User: The target is a peptidase C39-like domain-containing protein from Eubacteriales, possibly just one domain of it: MIKKIPKETTTYHFYNANPKGRRTTDCVVRAICTALEQDYNTTVMELAEMQCKTGFDDGDKKLYDKYLQSKGWVKHNQPKKRDNTKFTGKEFCKELNCNIAAVGVTVIANIGGHHIVCIKEHYDGDAYGLHKVYDIWDSTDGCIGNYWTKAR

The starting design is an 81-residue minibinder: QNSTIPLQPLGETNEELKAWLKRMLPEFKKDLAKAKASGKEDAPEVIEILEIKIKQTKMVQKILKEEGSLSEETKAEFNMN

In silico complex, binder last:
Amino acid sequence: MIKKIPKETTTYHFYNANPKGRRTTDCVVRAICTALEQDYNTTVMELAEMQCKTGFDDGDKKLYDKYLQSKGWVKHNQPKKRDNTKFTGKEFCKELNCNIAAVGVTVIANIGGHHIVCIKEHYDGDAYGLHKVYDIWDSTDGCIGNYWTKAR
Amino acid sequence: QNSTIPLQPLGETNEELKAWLKRMLPEFKKDLAKAKASGKEDAPEVIEILEIKIKQTKMVQKILKEEGSLSEETKAEFNMN
């Protein structure tokens, strides 16, 4: 049911950054504000300002790529597994979890084509956290495209 | 080529990397003990992950001790490039 809160898994965490609690097509704002730890409304307004400056369409990868660049984020090419196949969100999270370079790293990623998510460590009250996809739907079966990280 | 998800370096210098590893190794060990004691459903997966992180930390520490720095191949192996 799309109204249900999807089940927590080792690679998925339900989180809706929309301050009105609405489940809308605001994935760009949700992913970015969650990853930047920035106010949702501020993120909306700054993306709109970038749209005005550039003329790129609302929700266009070119728009939010330029916005993220302005915030010091670095875009990476689509990652491939060692057998040269795509990562799903589940596989990507598991790979990050097994890598000391990923400790404390927040990622913004394309998933399932046009969708975008925040991937970061989720703590459940213990000192250890797994990288999980933060989304309003369990999107972890989608394939990872480009991703963005910020310098430590 | 072992790197599948390039990330950023853990430190800008070998000294920063050594300090990070020295600080984090006990934290990973503490987390491992907590996971083993937790009884949580996800504990087996968390234990496996932490054991991998501890092994990686020790491997990088050994390389720094014996060689003084990380080669570009080693950086790529640990997604530090």
């Amino acid at each position: 049911m799309i109204k249900k809160i999807p089940k927590e898994t080792t690679t998925y965490h339900f989180y809706n950054a929309n301050p009105k609690g609405r489940r809308t097509t605001d994935c760009v704002v949700r992913a970015i504000c969650t990853a930047l730890e920035q106010d949702y409304n501020t993120t909306v307004m700054e993306l709109a300002e970038m749209q005005c400056k550039t003329g790129f369409d609302d929700g266009d990868k070119k728009l939010y790529d330029k916005y993220l660049q302005s915030k010091g984020w670095v875009k990476h090419n689509q990652p491939k597994k060692r057998d040269n196949t795509k990562f799903t969100g589940k596989e990507f999270c598991k790979e990050l979890n097994c890598n000391i370079a990923a400790v404390g790293v927040t990622v913004i990623a394309n998933i399932g084509g046009h969708h975008i998510v925040c991937i970061k460590e989720h703590y459940d009250g213990d000192a250890y956290g797994l990288h999980k996809v933060y989304d309003i739907w369990d999107s972890t079966d989608g394939c990872i495209g480009n991703y963005w990280t910020k310098a430590r | 080529q072992n790197s599948t998800i390039p990330l950023q370096p853990l430190g800008e210098t070998n000294e920063e990397l050594k300090a990070w590893l020295k600080r984090m190794l006990p934290e990973f060990k503490k987390d491992l003990a907590k996971a083993k004691a937790s009884g949580k459903e996800d504990a087996p997966e968390v234990i496996e992950i932490l054991e991998i992180k501890i092994k990686q930390t020790k491997m990088v520490q050994k390389i720094l001790k014996e060689e003084g720095s990380l080669s570009e191949e080693t950086k790529a192996e640990f997604n530090m490039n």

How does it sit on the target?

Reply: The binder's N-terminal loop runs along target Phe87, Glu95, Ala101 and Tyr147. Its first two helices cover target Asn97, Cys98, Ile100 and Val103 and reach the loop bearing Asp126 and Tyr128, while its C-terminal tail meets target Asn99 and Ile100. All structures and binding outcomes here are computed predictions, not measurements. Each mutant is compared with the template, the best design up to that point.

User: What does p.Asp42Glu do?

Reply: Binder Asp42, in helix 2, only grazes target Thr10 and Tyr128. Predicted binding is essentially unchanged. Glu42 brushes target Thr10 and Lys132 without forming a salt bridge, so the extra reach seems to add little.

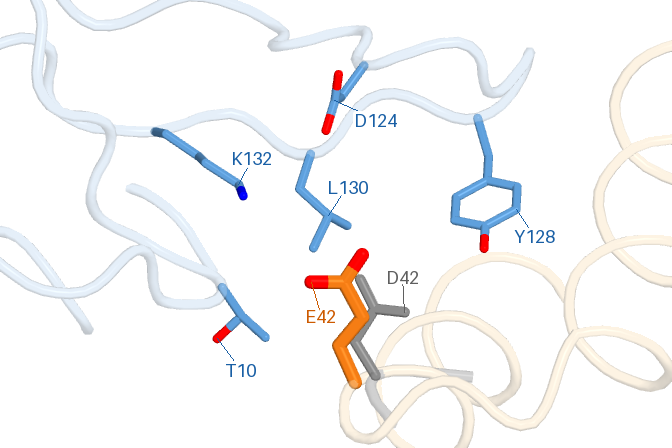
The p.Asp42Glu site near target Thr10, Tyr128 and Lys132, with the old side chain gray, the new one orange and target residues blue. Only one of the repeated predictions is pictured each time, with dashes for its possible hydrogen bonds; the text follows the consensus of the predictions, so the two can differ.

User: And p.Leu7Ile?

Reply: Leu7, in the binder's N-terminal loop, rests on target Ala101 and Ala102. The mutant ranks level with the template. Ile7 adds target Leu96 and Val105, but binder Ile5 lets go of Leu96, so the hydrophobic contact may just be redistributed.

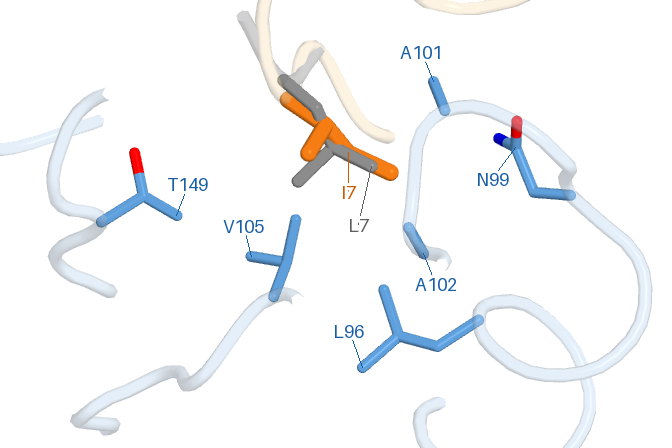
The p.Leu7Ile site with target Leu96, Ala101, Ala102 and Val105.

User: What about p.Leu10Glu, further along that loop?

Reply: Binder Leu10 lies against target Ile100 and Ala101. The substitution makes no real difference in silico. Glu10 has no lasting partner, but binder Glu12 gains a salt bridge to target Arg152, which may offset the lost packing.

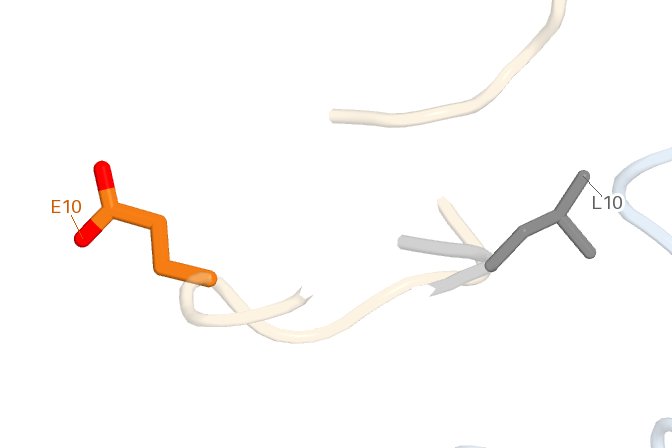
The p.Leu10Glu site, with the old binder overlaid on the new pose and no target residue near enough to draw.

User: How does p.Gln8Ile + p.Leu21Phe fare?

Reply: Binder Gln8, in the same loop, contacts target Ala151, and Leu21 in helix 1 skims target Ile100. This mutant is a far poorer predicted binder. Ile8 moves to target Lys150 and Phe21 presses on Ile100, while binder Val46 and Asn79 lose target Leu130 and Asn99, respectively. The bulky ring might disturb the helices, but neither substitution can be blamed separately.

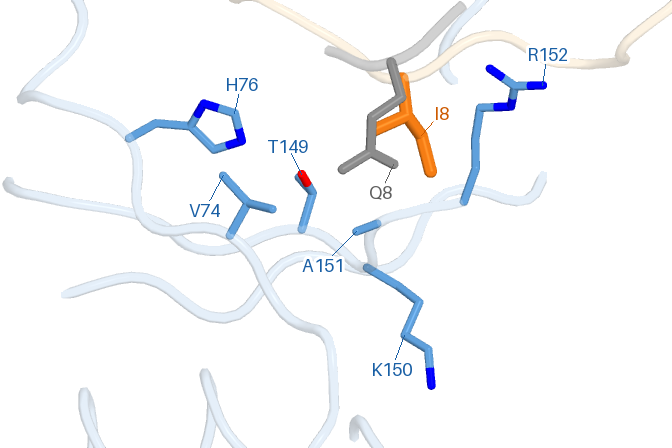
The p.Gln8Ile site with target Lys150, Ala151 and Arg152.

User: What happens with p.Asn2Tyr?

Reply: Near the binder's N-terminus, Asn2 has a backbone hydrogen bond with target Arg82. Predicted binding holds steady. Tyr2 loses that bond and hardly reaches Arg82, and contacts elsewhere reshuffle, suggesting that this end contributes little.

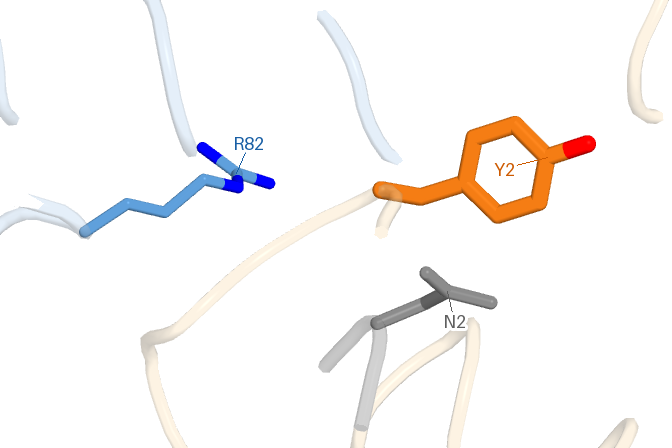
The p.Asn2Tyr site beside target Arg82, with the old binder overlaid on the new pose.

User: And p.Lys40Arg?

Reply: Lys40, in the loop between the binder's first two helices, forms salt bridges with target Asp124 and Asp126. The ranking hardly moves. Arg40 keeps both bridges, so either positive side chain appears to suit this acidic loop.

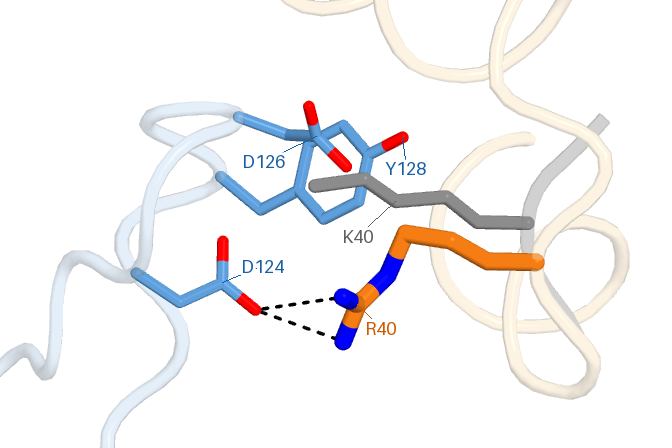
The p.Lys40Arg site with target Asp124, Asp126 and Tyr128.

User: What does p.Ile52Asn do?

Reply: Binder Ile52, in helix 2, sits against target Cys98. The substitution is predicted to impair binding. Asn52 hydrogen-bonds to the Cys98 backbone, but that probably fails to repay the lost hydrophobic packing and the cost of stripping water from an amide.

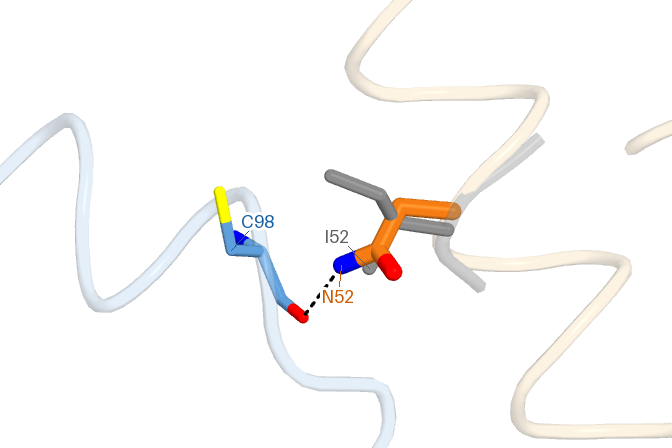
The p.Ile52Asn site facing target Cys98.

User: How about p.Thr4Ser?

Reply: Thr4, in the binder's N-terminal loop, touches target Arg82 and Phe87 and hydrogen-bonds to Glu95. The mutant performs on a par with the template in silico. Ser4 gives up these contacts and just brushes target Pro79 and Lys80, so they seem dispensable.

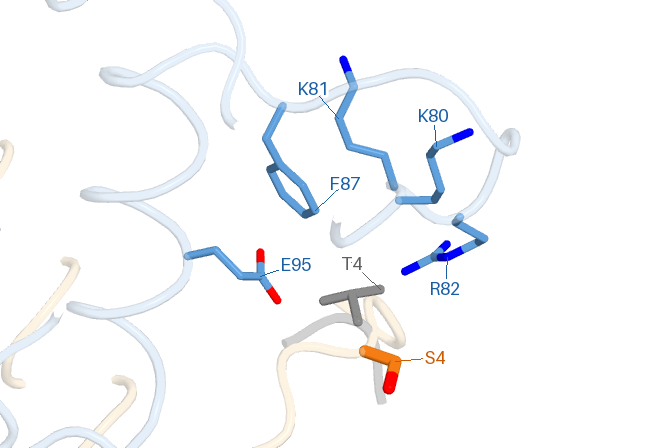
The p.Thr4Ser site with target Lys80, Arg82, Phe87 and Glu95.

User: And p.Leu50Ile?

Reply: Binder Leu50, in helix 2, makes glancing contact with target Tyr128. Predicted binding is no stronger or weaker. Ile50 meets the ring more fully, but binder Val46 loses target Leu130, among other changes that may cancel any gain.

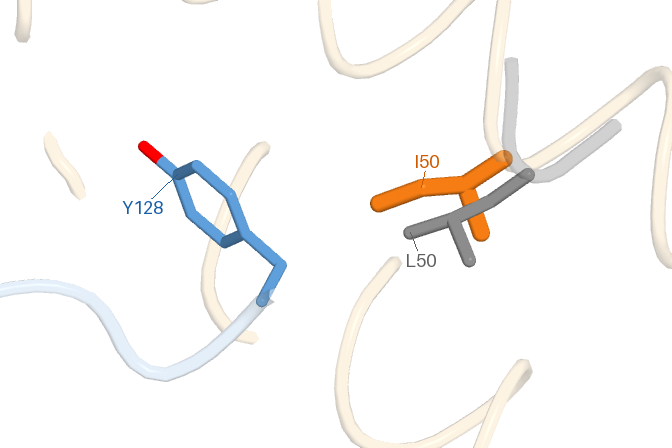
The p.Leu50Ile site beside target Tyr128.

User: What about p.Val46Ile, one turn away?

Reply: Binder Val46 nestles against target Tyr128 and Leu130. The two designs rank alike. Ile46 keeps the same partners, so the extra carbon seems to fit without adding anything useful.

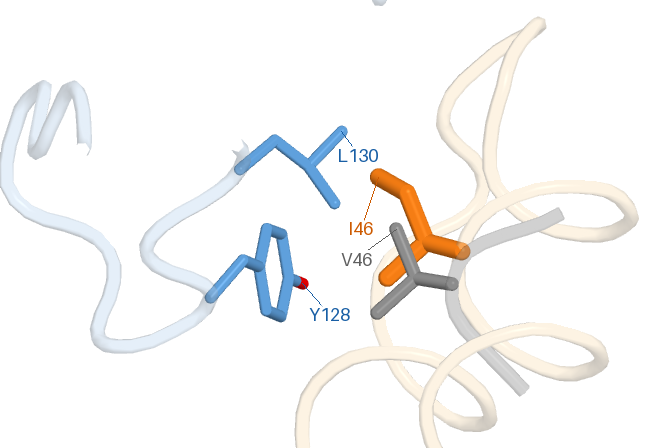
The p.Val46Ile site with target Tyr128 and Leu130.

User: How does p.Asp31Glu fare?

Reply: Binder Asp31, in helix 1, leans on target Tyr128. The effect on predicted binding is negligible. Glu31 also reaches target Ala127, but binder Lys40 loses its bridge to target Asp126. A longer acid is probably no better matched to this aromatic, acidic loop.

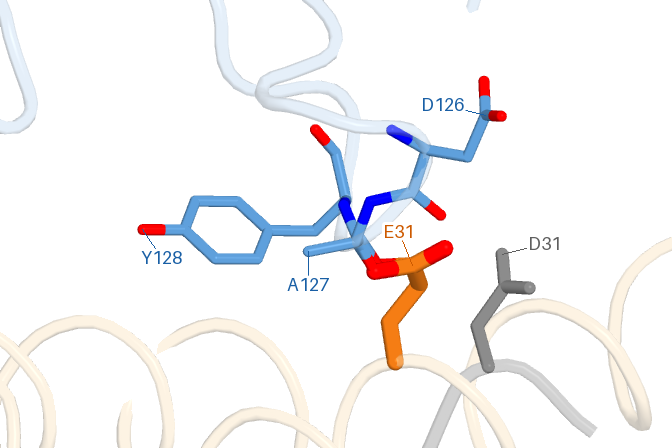
The p.Asp31Glu site with target Asp126, Ala127 and Tyr128.

User: And p.Gln8Lys?

Reply: Binder Gln8 lies against target Ala151. This mutant is a comparable predicted binder. Lys8 contacts target Val105 and Arg152, but brings its positive charge close to the arginine's, so repulsion may offset the packing. None of the substitutions so far is carried forward.

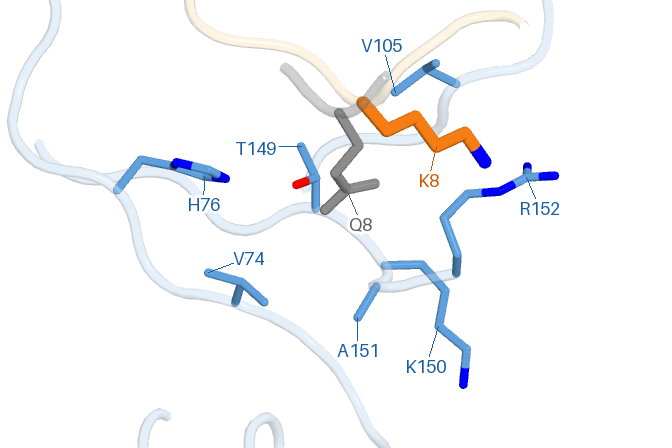
The p.Gln8Lys site with target Val105, Ala151 and Arg152.

User: What happens with p.Leu10Lys + p.Asn79Ser?

Reply: Binder Leu10 rests on target Ile100 and Ala101, and Asn79 in the tail touches target Asn99. The mutant outperforms the template in silico and replaces it. Lys10 stays against Ala101 and hydrogen-bonds to the backbones of target Ala101 and Val103, while Ser79 has no consistent partner. The binder also repositions, its Ile5 leaving target Phe87, Phe92 and Glu95 for Ala101 and Val105. Lysine can donate hydrogen bonds to backbone carbonyls, as leucine and glutamate cannot, which may help, but the credit belongs to the pair.

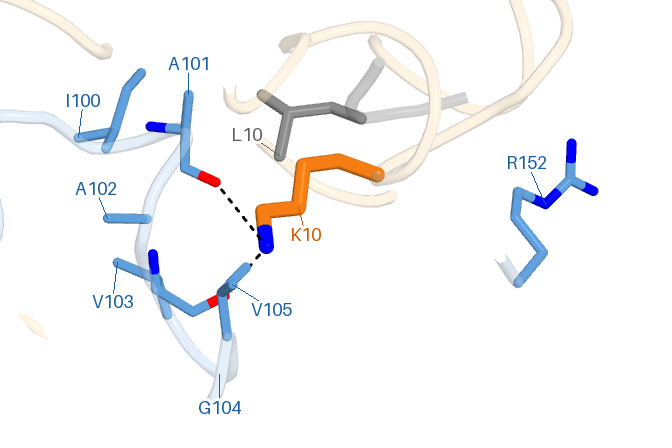
The p.Leu10Lys site with target Ile100, Ala101 and Val103.

User: What does p.Asp31Tyr do on that template?

Reply: Binder Asp31 still contacts target Tyr128. Predicted binding is stronger, and this mutant becomes the template. Tyr31 spreads across target Tyr123, Ala127 and Tyr128. An uncharged ring plausibly suits these tyrosines, and nearby Asp126, better than an acid does. That fits the neutral result for glutamate, although it was tried on the earlier template.

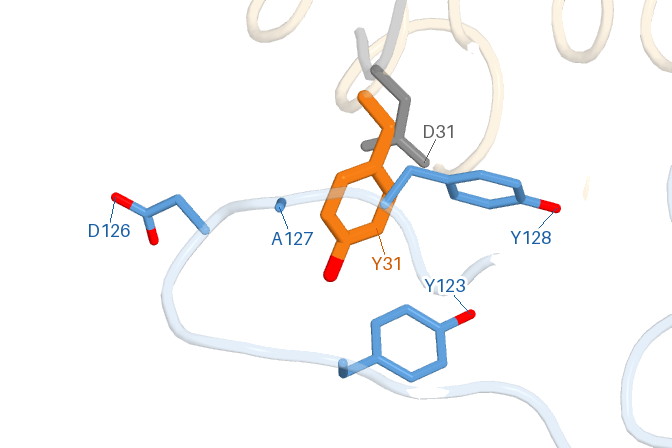
The p.Asp31Tyr site with target Tyr123, Ala127 and Tyr128.

User: And p.Asn2Ser?

Reply: In this template, binder Asn2 has no regular contact with the target. The ranking stays much the same, so the substitution is not kept. Ser2 merely grazes target Asn77, again suggesting a loosely held terminus.

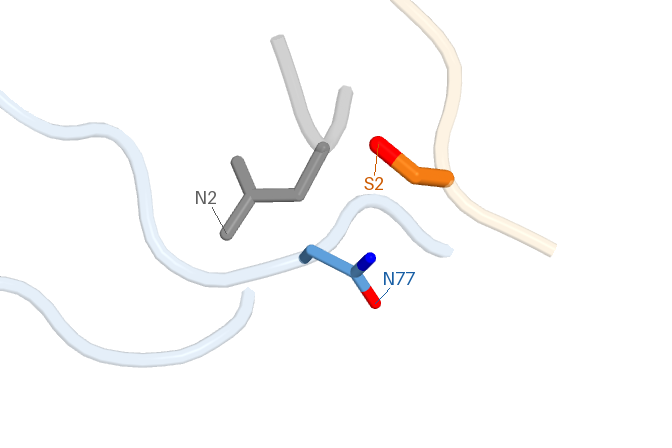
The p.Asn2Ser site near target Asn77, with the old binder overlaid on the new pose.

User: How about p.Trp20Arg?

Reply: Binder Trp20, in helix 1, now lies against target Val103 and Arg152. The mutant is a better predicted binder and takes over as the template. Arg20 itself makes no persistent target contact, and binder Glu12 loses its bridge to Arg152. However, binder Met24 now reaches target Val103, and binder Lys34 meets target Tyr128 and hydrogen-bonds to the Ala127 backbone. Removing the bulky indole may let helix 1 settle, though that explanation is indirect.

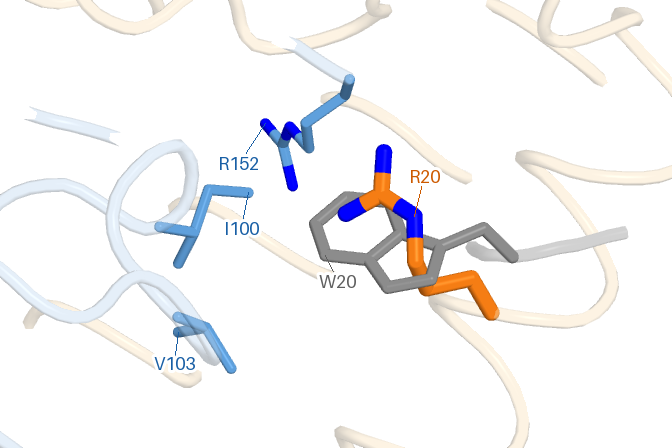
The p.Trp20Arg site with target Ile100, Val103 and Arg152.

User: What about p.Ile5Leu?

Reply: Ile5, in the binder's N-terminal loop, touches target Ala101, Val105 and Thr149. Predicted binding is about equal, and the template stays. Leu5 trades Ala101 for Ala102 and keeps the others, so this patch seems to accept either aliphatic shape.

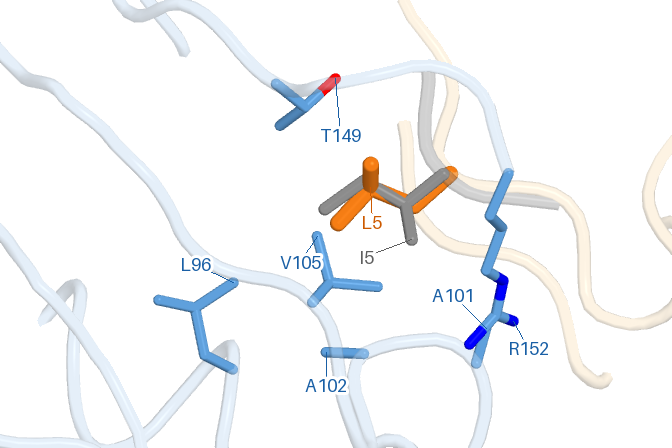
The p.Ile5Leu site with target Ala101, Ala102, Val105 and Thr149.

User: And p.Met80Leu?

Reply: Met80, in the binder's tail, lies across target Glu95, Leu96 and Asn99. The mutant ranks far worse and is not kept. Leu80 contacts target Ala101 instead, and the binder moves: its Ile5 returns to target Phe87, Phe92 and Glu95, and its Leu7 and Pro9 lose target Ile100 and Arg152, respectively. Methionine's long, flexible chain probably fits a spot that branched leucine cannot, helping to hold this pose.

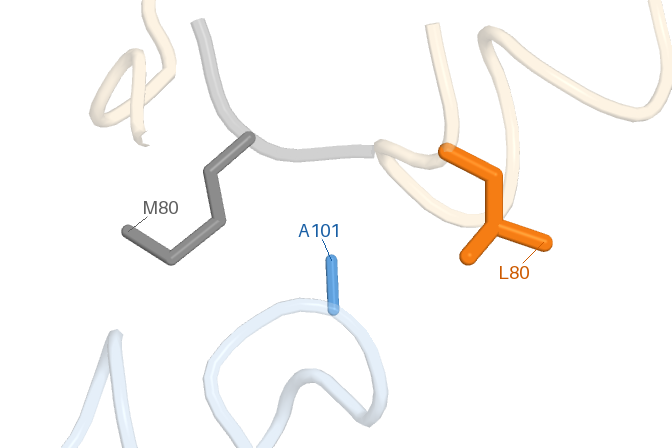
The p.Met80Leu site beside target Ala101, with the old binder overlaid on the new pose.

User: Which design is best overall?

Reply: The one carrying p.Leu10Lys + p.Trp20Arg + p.Asp31Tyr + p.Asn79Ser, which ranks far better than the start and has a confidently predicted interface. Its sequence is: QNSTIPLQPKGETNEELKARLKRMLPEFKKYLAKAKASGKEDAPEVIEILEIKIKQTKMVQKILKEEGSLSEETKAEFSMN

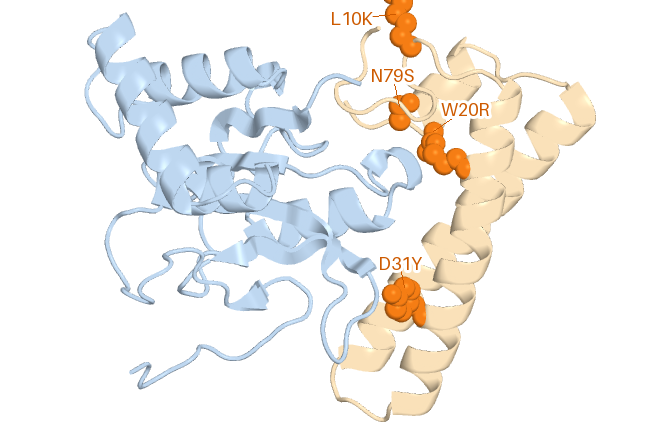
The final complex, with the target pale blue, the binder pale orange and the side chains that differ from the start as orange spheres.

User: What does this target want from a binder?

Reply: The predictions favor nonpolar cover for the target stretch from Glu95 to Val105. Binder Met80 lies on Glu95, Leu96 and Asn99, Ile52 on Cys98, and Met24 and Phe28 on Val103, while positions 5 and 7 accept either leucine or isoleucine. Binder Lys53 and Gln56 add hydrogen bonds to that stretch's backbone, though neither was varied.

At the target loop from Tyr123 to Leu130, they favor tyrosine over an acid at binder position 31. Valine or isoleucine fits at 46, and lysine or arginine at 40 pairs with target Asp126.

They also favor arginine over tryptophan at binder position 20, and Lys10 together with Ser79. Arg20 and Lys10 lack stable target contacts in the final model, so any benefit from them may be indirect. Binder positions 2, 4 and 42 seem indifferent to the substitutions tried. The changes to avoid, by these predictions, are asparagine at 52, leucine at 80, and Ile8 combined with Phe21.